The starting design is an antibody Fv set against a VOC family protein from Pseudomonadota.

Target: MSREQQRRNLPVWFEIPVSDMPRAIRFYEILFQSSLIRQNAGPMDLAVFPRRDEGGTTGCLARGEMLKPGSDGTVVYLNADPLLDQALERVRAAGGEVLVPRTELPDDIGCFALFRDCEGNRIGLHALA

Starting design: VH: DVQLQESGPSLVKPSQTLSLTCSVTGDSITNNDWSWIRKFPGNRLEYMGYVFSEEEKSYNPSLKSRISITRDTSKNQYYLDLNSVTTEDTATYYCANLSRGYWGQGTLVTVSA VL: DIVLTQSPATLSVTPGNSVSLSCRASQSILLFLHWYQQKSHESPRLLIKYANMLMSGIPSRFRGRGRGTRFRLSINSVETEDFGMYFCQQVQDDNYTFGGGTKLEIK

Backbone model:
């Protein structure tokens, strides 16, 4: 019942492939100032991001035989509220690389950036400010 | 609420194996990694190692020839075995989930003839 | 091994005053440093992760700063419950190491 009252987003889950799970957890915990929960889920090793809002989408870092970190394919944009430049400073401080700096979007949509994480993945960030 | 409790002998003779158990309640030991740390007389802390799964364990290099950390997921327990102890292994032993900041209360183990 | 050097070894302070504790790493560890408090007859208590991330339930008078090789833990307006041992821990890789500790005691 409570779940039917919540809006389902088109994406319901995302996975960021990693090869060095402890290292990747440290990077993303610094970036988002939150703790991940590492789980052994069948053939994959997962580290789950905490849900920010009830009914919101979350995802994980995933390590598995078939998963390769890289810059190809789909780019996920993660929520970097409240301030995008503060998240970008944490990317740099944790050993990542900013690829596209804070870029304003029109019509109060906010701003975005792209970075390369510690595993070589290309990841987006979005914030309202 | 997550709780960790060390159990095992308080006295071990030199050359024997020190064996400790950590019992965990309030969380599954299949979540995150689970560590052993010891505190020597004089307040020096030493990380000993962790277990995440049967295939992923990590040991302090200074101990790797004589340490084993294992788990039993059906009992929600994990274990420390330290072989060939000497009096230099006298310490308070802690089990911990370091990523979440949960520690047991510690158990003093004395190695003495 | 990455060596962490904490200073001073002992710090005496009157409650109400502020203090700052130092931890120096033998090589850069970026932000990969945690701070712990250990009171007498208690287990270590995690105060701060990753140099500056204050853990839930830890009073805001505790603040962590630094990166690279130099780190500081500040306690504004020290309270009587703050006395005890303070340790830093590096977590850059899975061969974790701890500093030697700073004893915070009443002046």
């Amino acid at each position: 019942m409570s779940r039917e009252q919540q809006r389902r987003n088109l994406p319901v889950w995302f996975e960021i492939p990693v090869s060095d799970m402890p290292r990747a957890i440290r990077f993303y915990e610094i970036l988002f100032q939150s703790s991940l929960i590492r789980q052994n889920a069948g053939p994959m090793d997962l580290a789950v991001f905490p849900r920010r809002d009830e009914g919101g989408t979350t995802g994980c870092l995933a390590r598995g035989e078939m998963l390769k970190p890289g810059s190809d394919g789909t780019v996920v944009y993660l929520n970097a509220d409240p301030l995008l430049d503060q998240a970008l400073e944490r990317v740099r401080a944790a050993g990542g690389e900013v690829l596209v700096p804070r870029t304003e979007l029109p019509d109060d949509i906010g701003c975005f950036a792209l970075f390369r994480d510690c595993e070589g993945n290309r990841i987006g960030l979005h914030a309202l400010a | 609420d997550v709780q960790l409790q060390e159990s095992g002998p308080s006295l071990v003779k030199p050359s024997q194996t020190l064996s400790l158990t950590c019992s965990v309640t309030g969380d599954s030991i299949t979540n995150n990694d689970w560590s052993w740390i010891r505190k020597f007389p004089g307040n020096r802390l030493e990380y000993m190692g962790y277990v995440f799964s049967e295939e992923e364990k990590s040991y302090n290099p200074s101990l790797k020839s004589r340490i084993s950390i294992t788990r039993d997921t059906s009992k929600n327990q994990y274990y420390l075995d330290l072989n060939s102890v000497t009096t230099e292994d006298t310490a308070t032993y802690y089990c911990a989930n370091l990523s979440r900041g949960y520690w047991g209360q510690g158990t003093l183990v004395t190695v003495s003839a | 091994d990455i060596v962490l050097t904490q200073s001073p070894a002992t710090l005496s302070v009157t409650p109400g005053n502020s203090v700052s504790l130092s931890c120096r790493a033998s090589q850069s560890i970026l932000l990969f440093l945690h701070w712990y408090q250990q009171k007498s007859h208690e287990s270590p208590r995690l105060l701060i992760k990753y140099a500056n991330m204050l853990m839930s339930g830890i009073p805001s008078r505790f603040r962590g700063r630094g990166r690279g090789t130099r780190f500081r833990l500040s306690i504004n307006s020290v309270e009587t419950e703050d006395f005890g041992m303070y340790f830093c821990q590096q977590v850059q890789d899975d061969n974790y190491t701890f500093g030697g500790g700073t004893k915070l005691e009443i002046k």

Residues are numbered sequentially along each chain, without an antibody numbering scheme. All structures and outcomes here are computed predictions, not measurements.

The heavy chain sits on the target's strands: heavy N31, N32 and F52 line the stretch from target I37 to N40, and heavy E56 pairs with target R38 and R63. The light chain covers the helix carrying target R26, E29 and I30, and reaches a second helix at target E89 and A93. Each design is built on, and compared with, the incumbent, the best design so far.

## Design 1: light Y50E

Light Y50, in CDR-L2, packs against target R26, E29 and I30 and hydrogen-bonds to E29. With glutamate there, predicted binding is much weaker, and the Fv finds no reliable placement. The mutation probably costs the ring's packing while bringing a negative charge up to target E29.

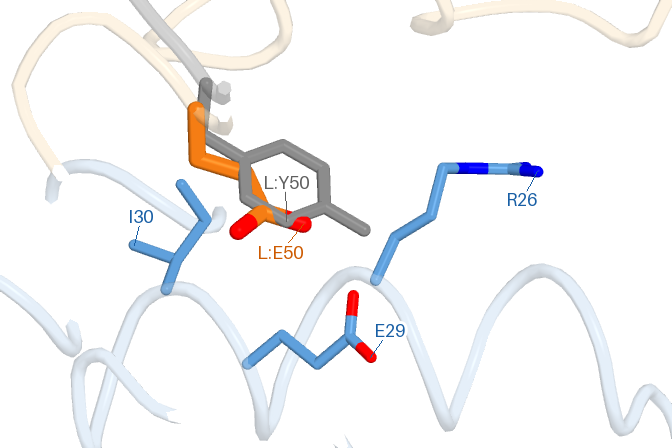
Light Y50E beside target R26, E29 and I30, with the old side chain gray, the new one orange and target residues blue. Here and below, any dashes link polar atoms that lie close in one sampled model; only those that persist from model to model count as bonds in the text.

## Design 2: light L31Y

Light L31, in CDR-L1, rests on target I30 and A93, bridging the helices. The tyrosine variant underperforms badly in silico. It keeps A93 but loses I30, suggesting that the ring is too bulky here. New salt bridges, heavy D33 to target R38 and light D94 to target R26, do not compensate.

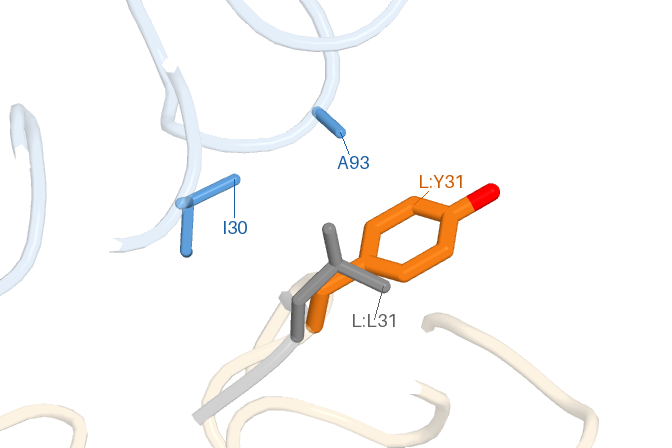
Light L31Y with target I30 and A93.

## Design 3: light Y50K

Lysine replaces the tyrosine lying across target R26, E29 and I30. Predicted affinity is far lower, and the pose is uncertain. Since both charges fare poorly, the missing aromatic ring is a likelier explanation than repulsion alone.

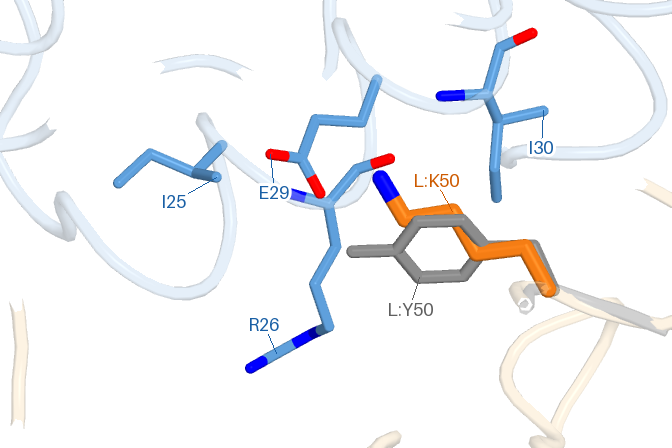
Light Y50K overlaid on the incumbent's pose, near target I25, R26, E29 and I30.

## Design 4: heavy N32Q/F52L and light L31F

Heavy N32 hydrogen-bonds to the backbone of target R38, heavy F52 covers target R38, Q39, N40 and D45, and light L31 touches target I30 and A93. Together the mutations are predicted to weaken binding greatly. No dependable pose emerges, and no single mutation can be blamed, although light F31 echoes the bulk of design 2.

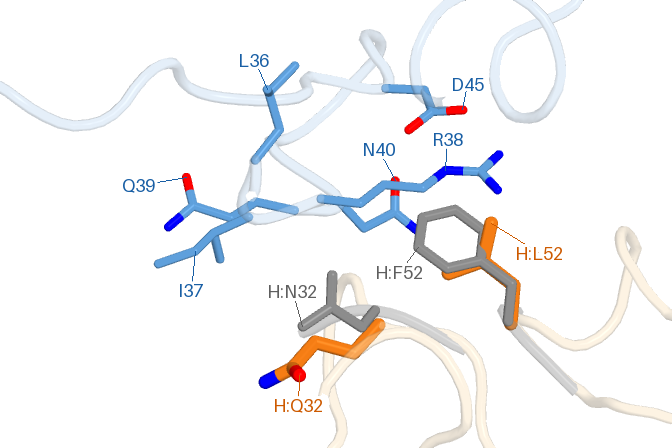
Heavy N32Q/F52L overlaid on the incumbent's pose, along target L36 to N40 and D45.

## Design 5: light M53K

Light M53, in CDR-L2, leans on target loop residues Q33 and S34. The lysine variant is a much poorer predicted binder, with no settled position on the target. Burying a charge where neutral methionine packed may be costly, especially with light K49 nearby.

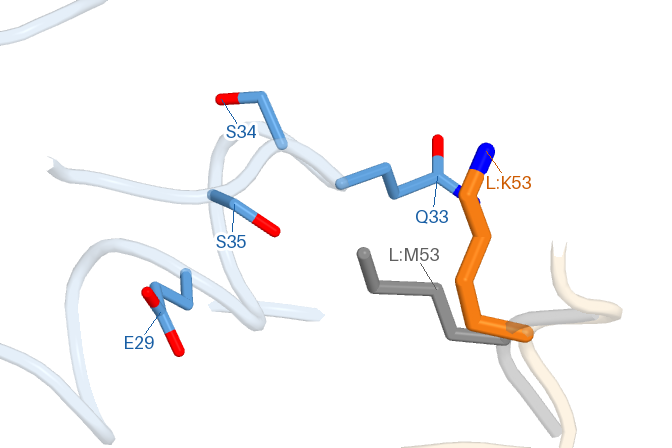
Light M53K near target E29, Q33, S34 and S35.

## Design 6: light L30G

Light L30, in CDR-L1, only grazes target A93, A94 and G95. With glycine, predicted binding is weaker. The position loses steady contact, although heavy D33 pairs with target R38 and light K49 gains a hydrogen bond to target S35. Leucine may help shape the loop, which glycine would loosen.

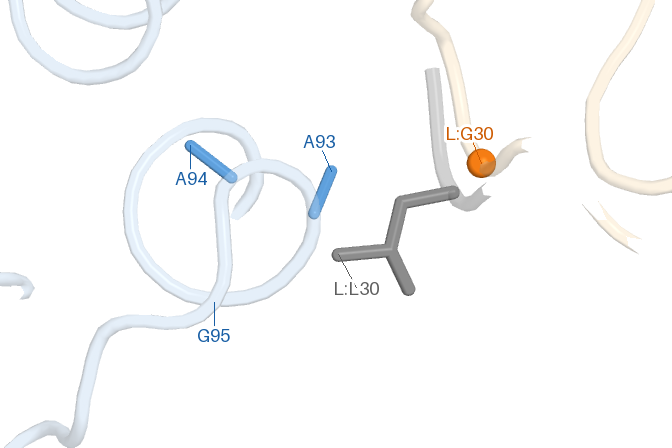
Light L30G beside target A93, A94 and G95.

## Design 7: heavy F52E

Heavy F52, in CDR-H2, spreads over target R38, Q39, N40 and D45. Glutamate is predicted to weaken binding sharply. It touches target P22 and forms salt bridges with R38 and R63, but lies near the like-charged D45. Meanwhile heavy N32 loses its hydrogen bonds to target R38, and heavy E56 its salt bridge there. The new ion pairs apparently come at the expense of the arrangement the ring supported.

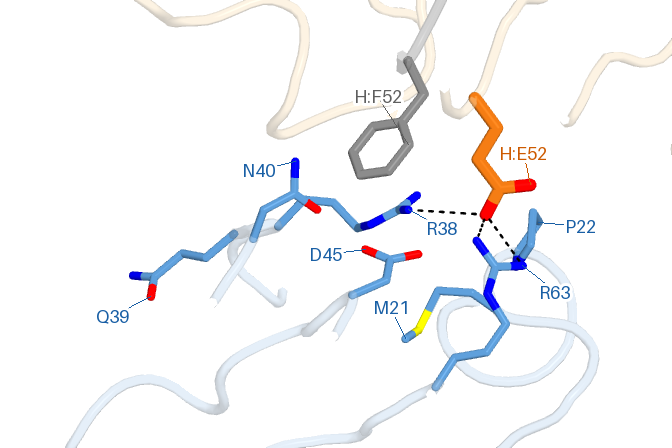
Heavy F52E among target P22, R38, Q39, N40, D45 and R63.

## Design 8: heavy N31T

Heavy N31, in CDR-H1, packs against target I37. Threonine leaves predicted affinity about the same, and the incumbent stays. It merely brushes target I37, R38 and Q39, while heavy D33 pairs with target R38 and light V91 packs against target R26. Asparagine itself seems dispensable.

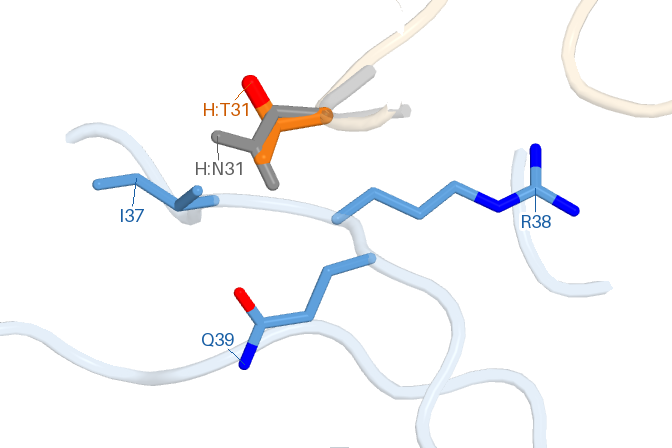
Heavy N31T with target I37, R38 and Q39.

## Design 9: light Y50D

Aspartate takes the place of the tyrosine that contacts target R26, E29 and I30. The design underperforms by a wide margin in silico and has no trustworthy pose. Like glutamate and lysine, this short acid presumably cannot replace a broad ring on the helix.

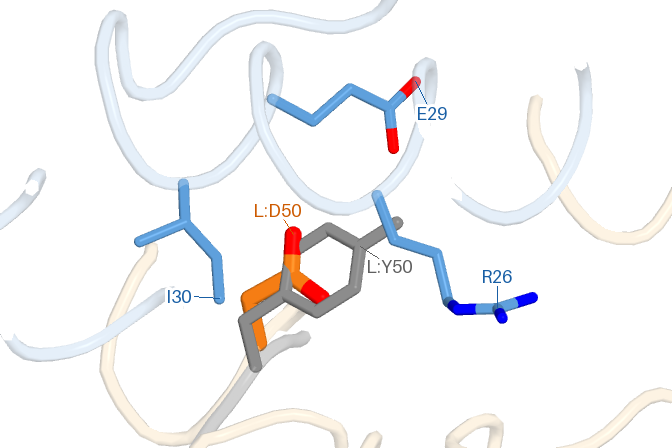
Light Y50D with target R26, E29 and I30.

## Design 10: light K49Y

Light K49, a framework residue, forms a salt bridge with target E29. Predicted binding is far weaker with tyrosine, and the docking is unresolved. Losing the charge pair is a plausible cause, as is crowding beside light Y50.

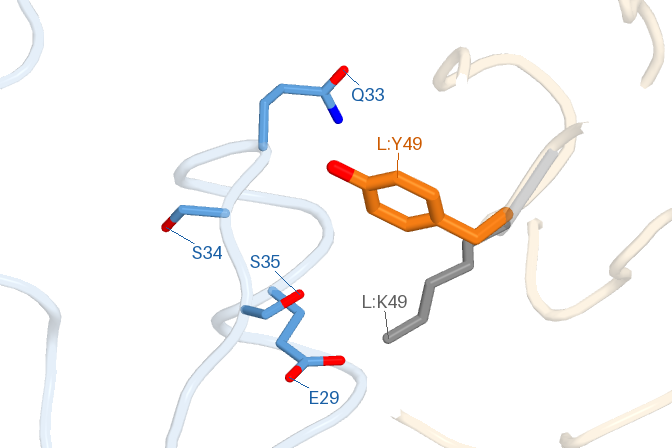
Light K49Y overlaid on the incumbent's pose, near target E29, Q33, S34 and S35.

## Design 11: heavy S53N

Heavy S53, in CDR-H2, makes glancing contact with target N40. The asparagine variant is a comparable predicted binder and is not kept. Its contact is just as faint, consistent with an edge position that accepts either small polar residue.

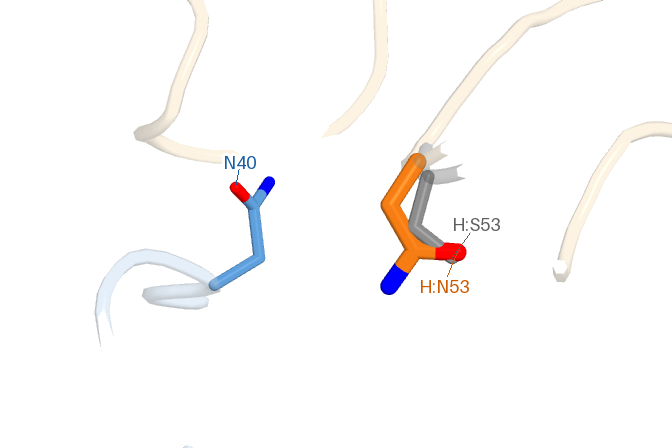
Heavy S53N beside target N40.

## Design 12: light L30F

Phenylalanine replaces the leucine that skims target A93, A94 and G95. Predicted affinity is much lower. The ring does pack against target A93, so the contacts do not explain the loss. Taken with design 6, this suggests that leucine's size and shape suit the loop.

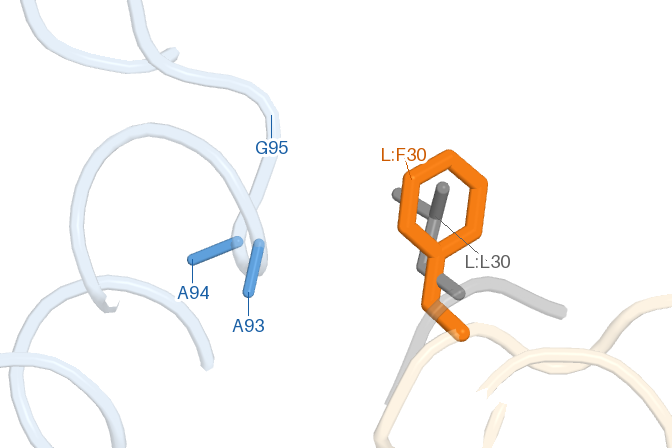
Light L30F with target A93, A94 and G95.

## Design 13: heavy N31R

Arginine replaces the asparagine resting on target I37. The mutation is predicted to strengthen binding, and this design becomes the incumbent. Heavy R31 still packs against target I37, heavy D33 pairs with target R38, and light M53 slips off target S34. That salt bridge also appeared in designs 2, 6 and 8, so it hardly explains the gain. Arginine's long aliphatic stem may cover the isoleucine better than asparagine or threonine does.

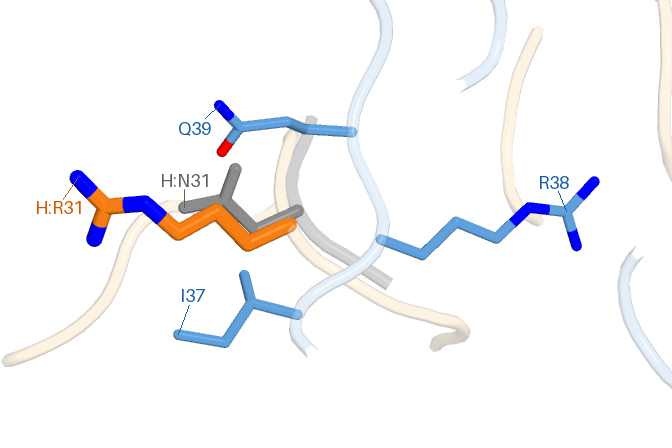
Heavy N31R with target I37, R38 and Q39.

## Design 14: light L31A

Alanine replaces the leucine spanning target I30 and A93. The design outperforms the incumbent in silico and succeeds it, carrying heavy N31R along. Light A31 gives up I30 but packs against A93 and forms a backbone-to-backbone hydrogen bond with it. Light F32 now reaches target A94, light R67 packs against target A93, and light M53 regains target S34. A small side chain probably lets the loop approach the helix, which tyrosine's bulk would hinder.

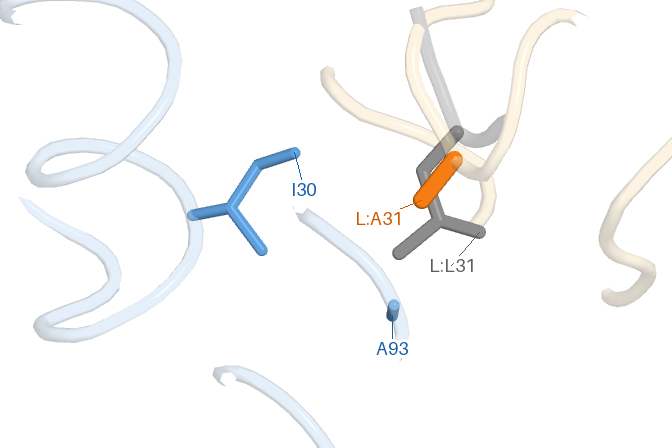
Light L31A with target I30 and A93.

## Design 15: heavy N32W/S53F and light Y50N

Heavy N32 holds the backbone of target R38, heavy S53 brushes target N40, and light Y50 covers target R26, E29 and I30. The combination is a far poorer predicted binder, without a credible pose. The effects cannot be separated, though every earlier removal of light Y50 was also costly.

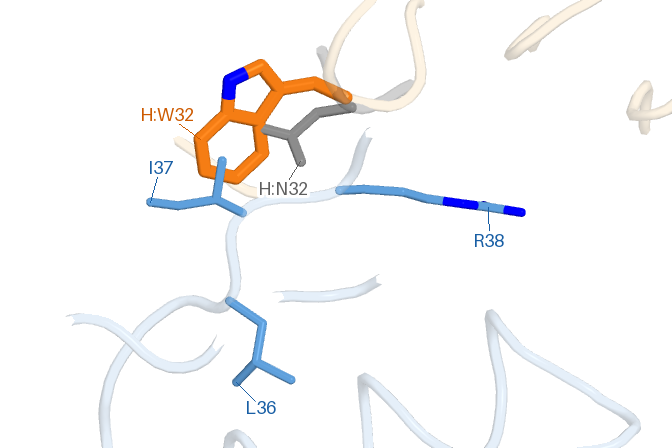
Heavy N32W beside target L36, I37 and R38.

## Design 16: heavy E56D

Heavy E56, in CDR-H2, forms salt bridges with target R38 and R63, close to the like-charged D45. With aspartate, predicted binding is essentially unchanged, so the incumbent stands. The same contacts persist, suggesting that either acid can reach the arginines.

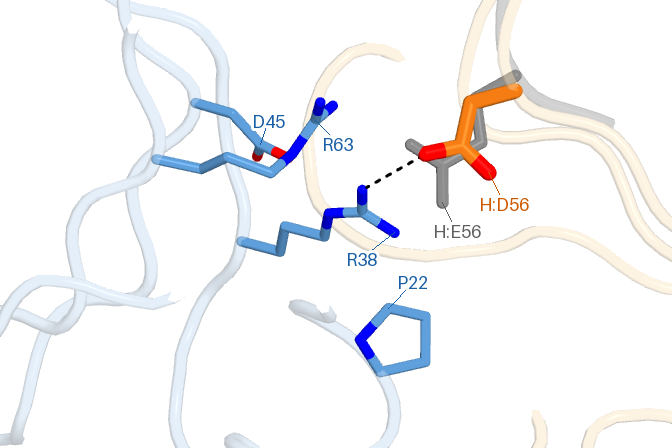
Heavy E56D among target P22, R38, D45 and R63.

## Design 17: heavy E56D and light F32Y/Q92E

Heavy E56 pairs with target R38 and R63, light F32 packs against target R26, I30 and A94, and the backbone of light Q92 hydrogen-bonds to target R26. Predicted affinity is higher, and all three mutations are kept. The old contacts survive, and light Y32 adds a hydrogen bond to the backbone of target A94. Light Y96 gains one to target R26, while light D94 comes near the like-charged target D20.

Heavy E56D was neutral alone, which points toward the light mutations. The new hydroxyl may help, as may extra negative charge near target R26, but neither is tested separately.

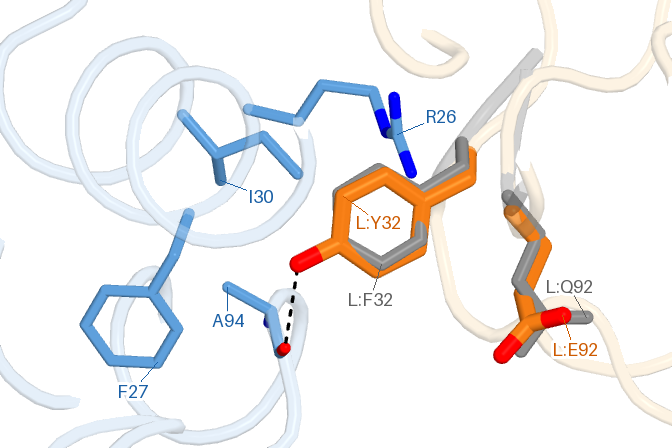
Light F32Y/Q92E with target R26, F27, I30 and A94.

## The resulting design

Design 17 is the best overall, carrying heavy N31R/E56D and light L31A/F32Y/Q92E. Its predicted binding is much stronger than the starting design's, and its interface is modelled with confidence.

Final design: VH: DVQLQESGPSLVKPSQTLSLTCSVTGDSITRNDWSWIRKFPGNRLEYMGYVFSEEDKSYNPSLKSRISITRDTSKNQYYLDLNSVTTEDTATYYCANLSRGYWGQGTLVTVSA VL: DIVLTQSPATLSVTPGNSVSLSCRASQSILAYLHWYQQKSHESPRLLIKYANMLMSGIPSRFRGRGRGTRFRLSINSVETEDFGMYFCQQVEDDNYTFGGGTKLEIK

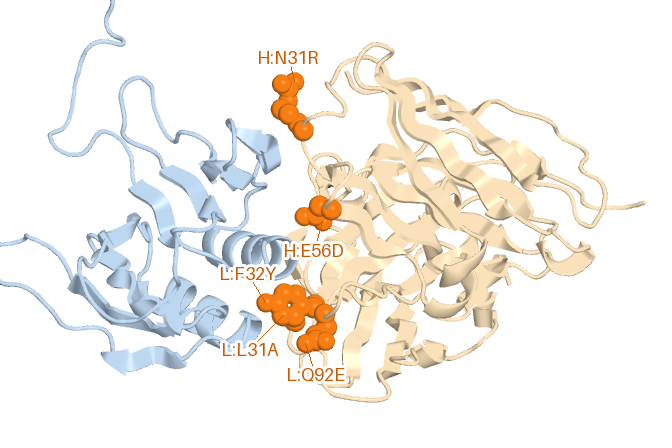
The whole final complex, with the target pale blue, the binder pale orange and side chains that differ from the start as orange spheres.

On the target's R26, E29 and I30 helix, the predictions favor aromatic cover from light Y50 and Y32, with light K49 paired to E29 and neutral light M53 on the adjoining loop. Target R26 is also held by the backbones of light V91 and E92 and by light D94 and Y96. Near target A93, they favor a small residue at light 31 and leucine at light 30.

On the strands, they favor a ring at heavy 52, arginine at heavy 31 over target I37, and either acid at heavy 56 facing target R38 and R63. Heavy N32 bonds to the target backbone in the best design, though it is never varied alone.

The predictions disfavor charges in place of light Y50, light M53 or heavy F52, tyrosine at light 49, rings at light 30 or 31, and glycine at light 30. Added salt bridges do not appear to make up for lost packing.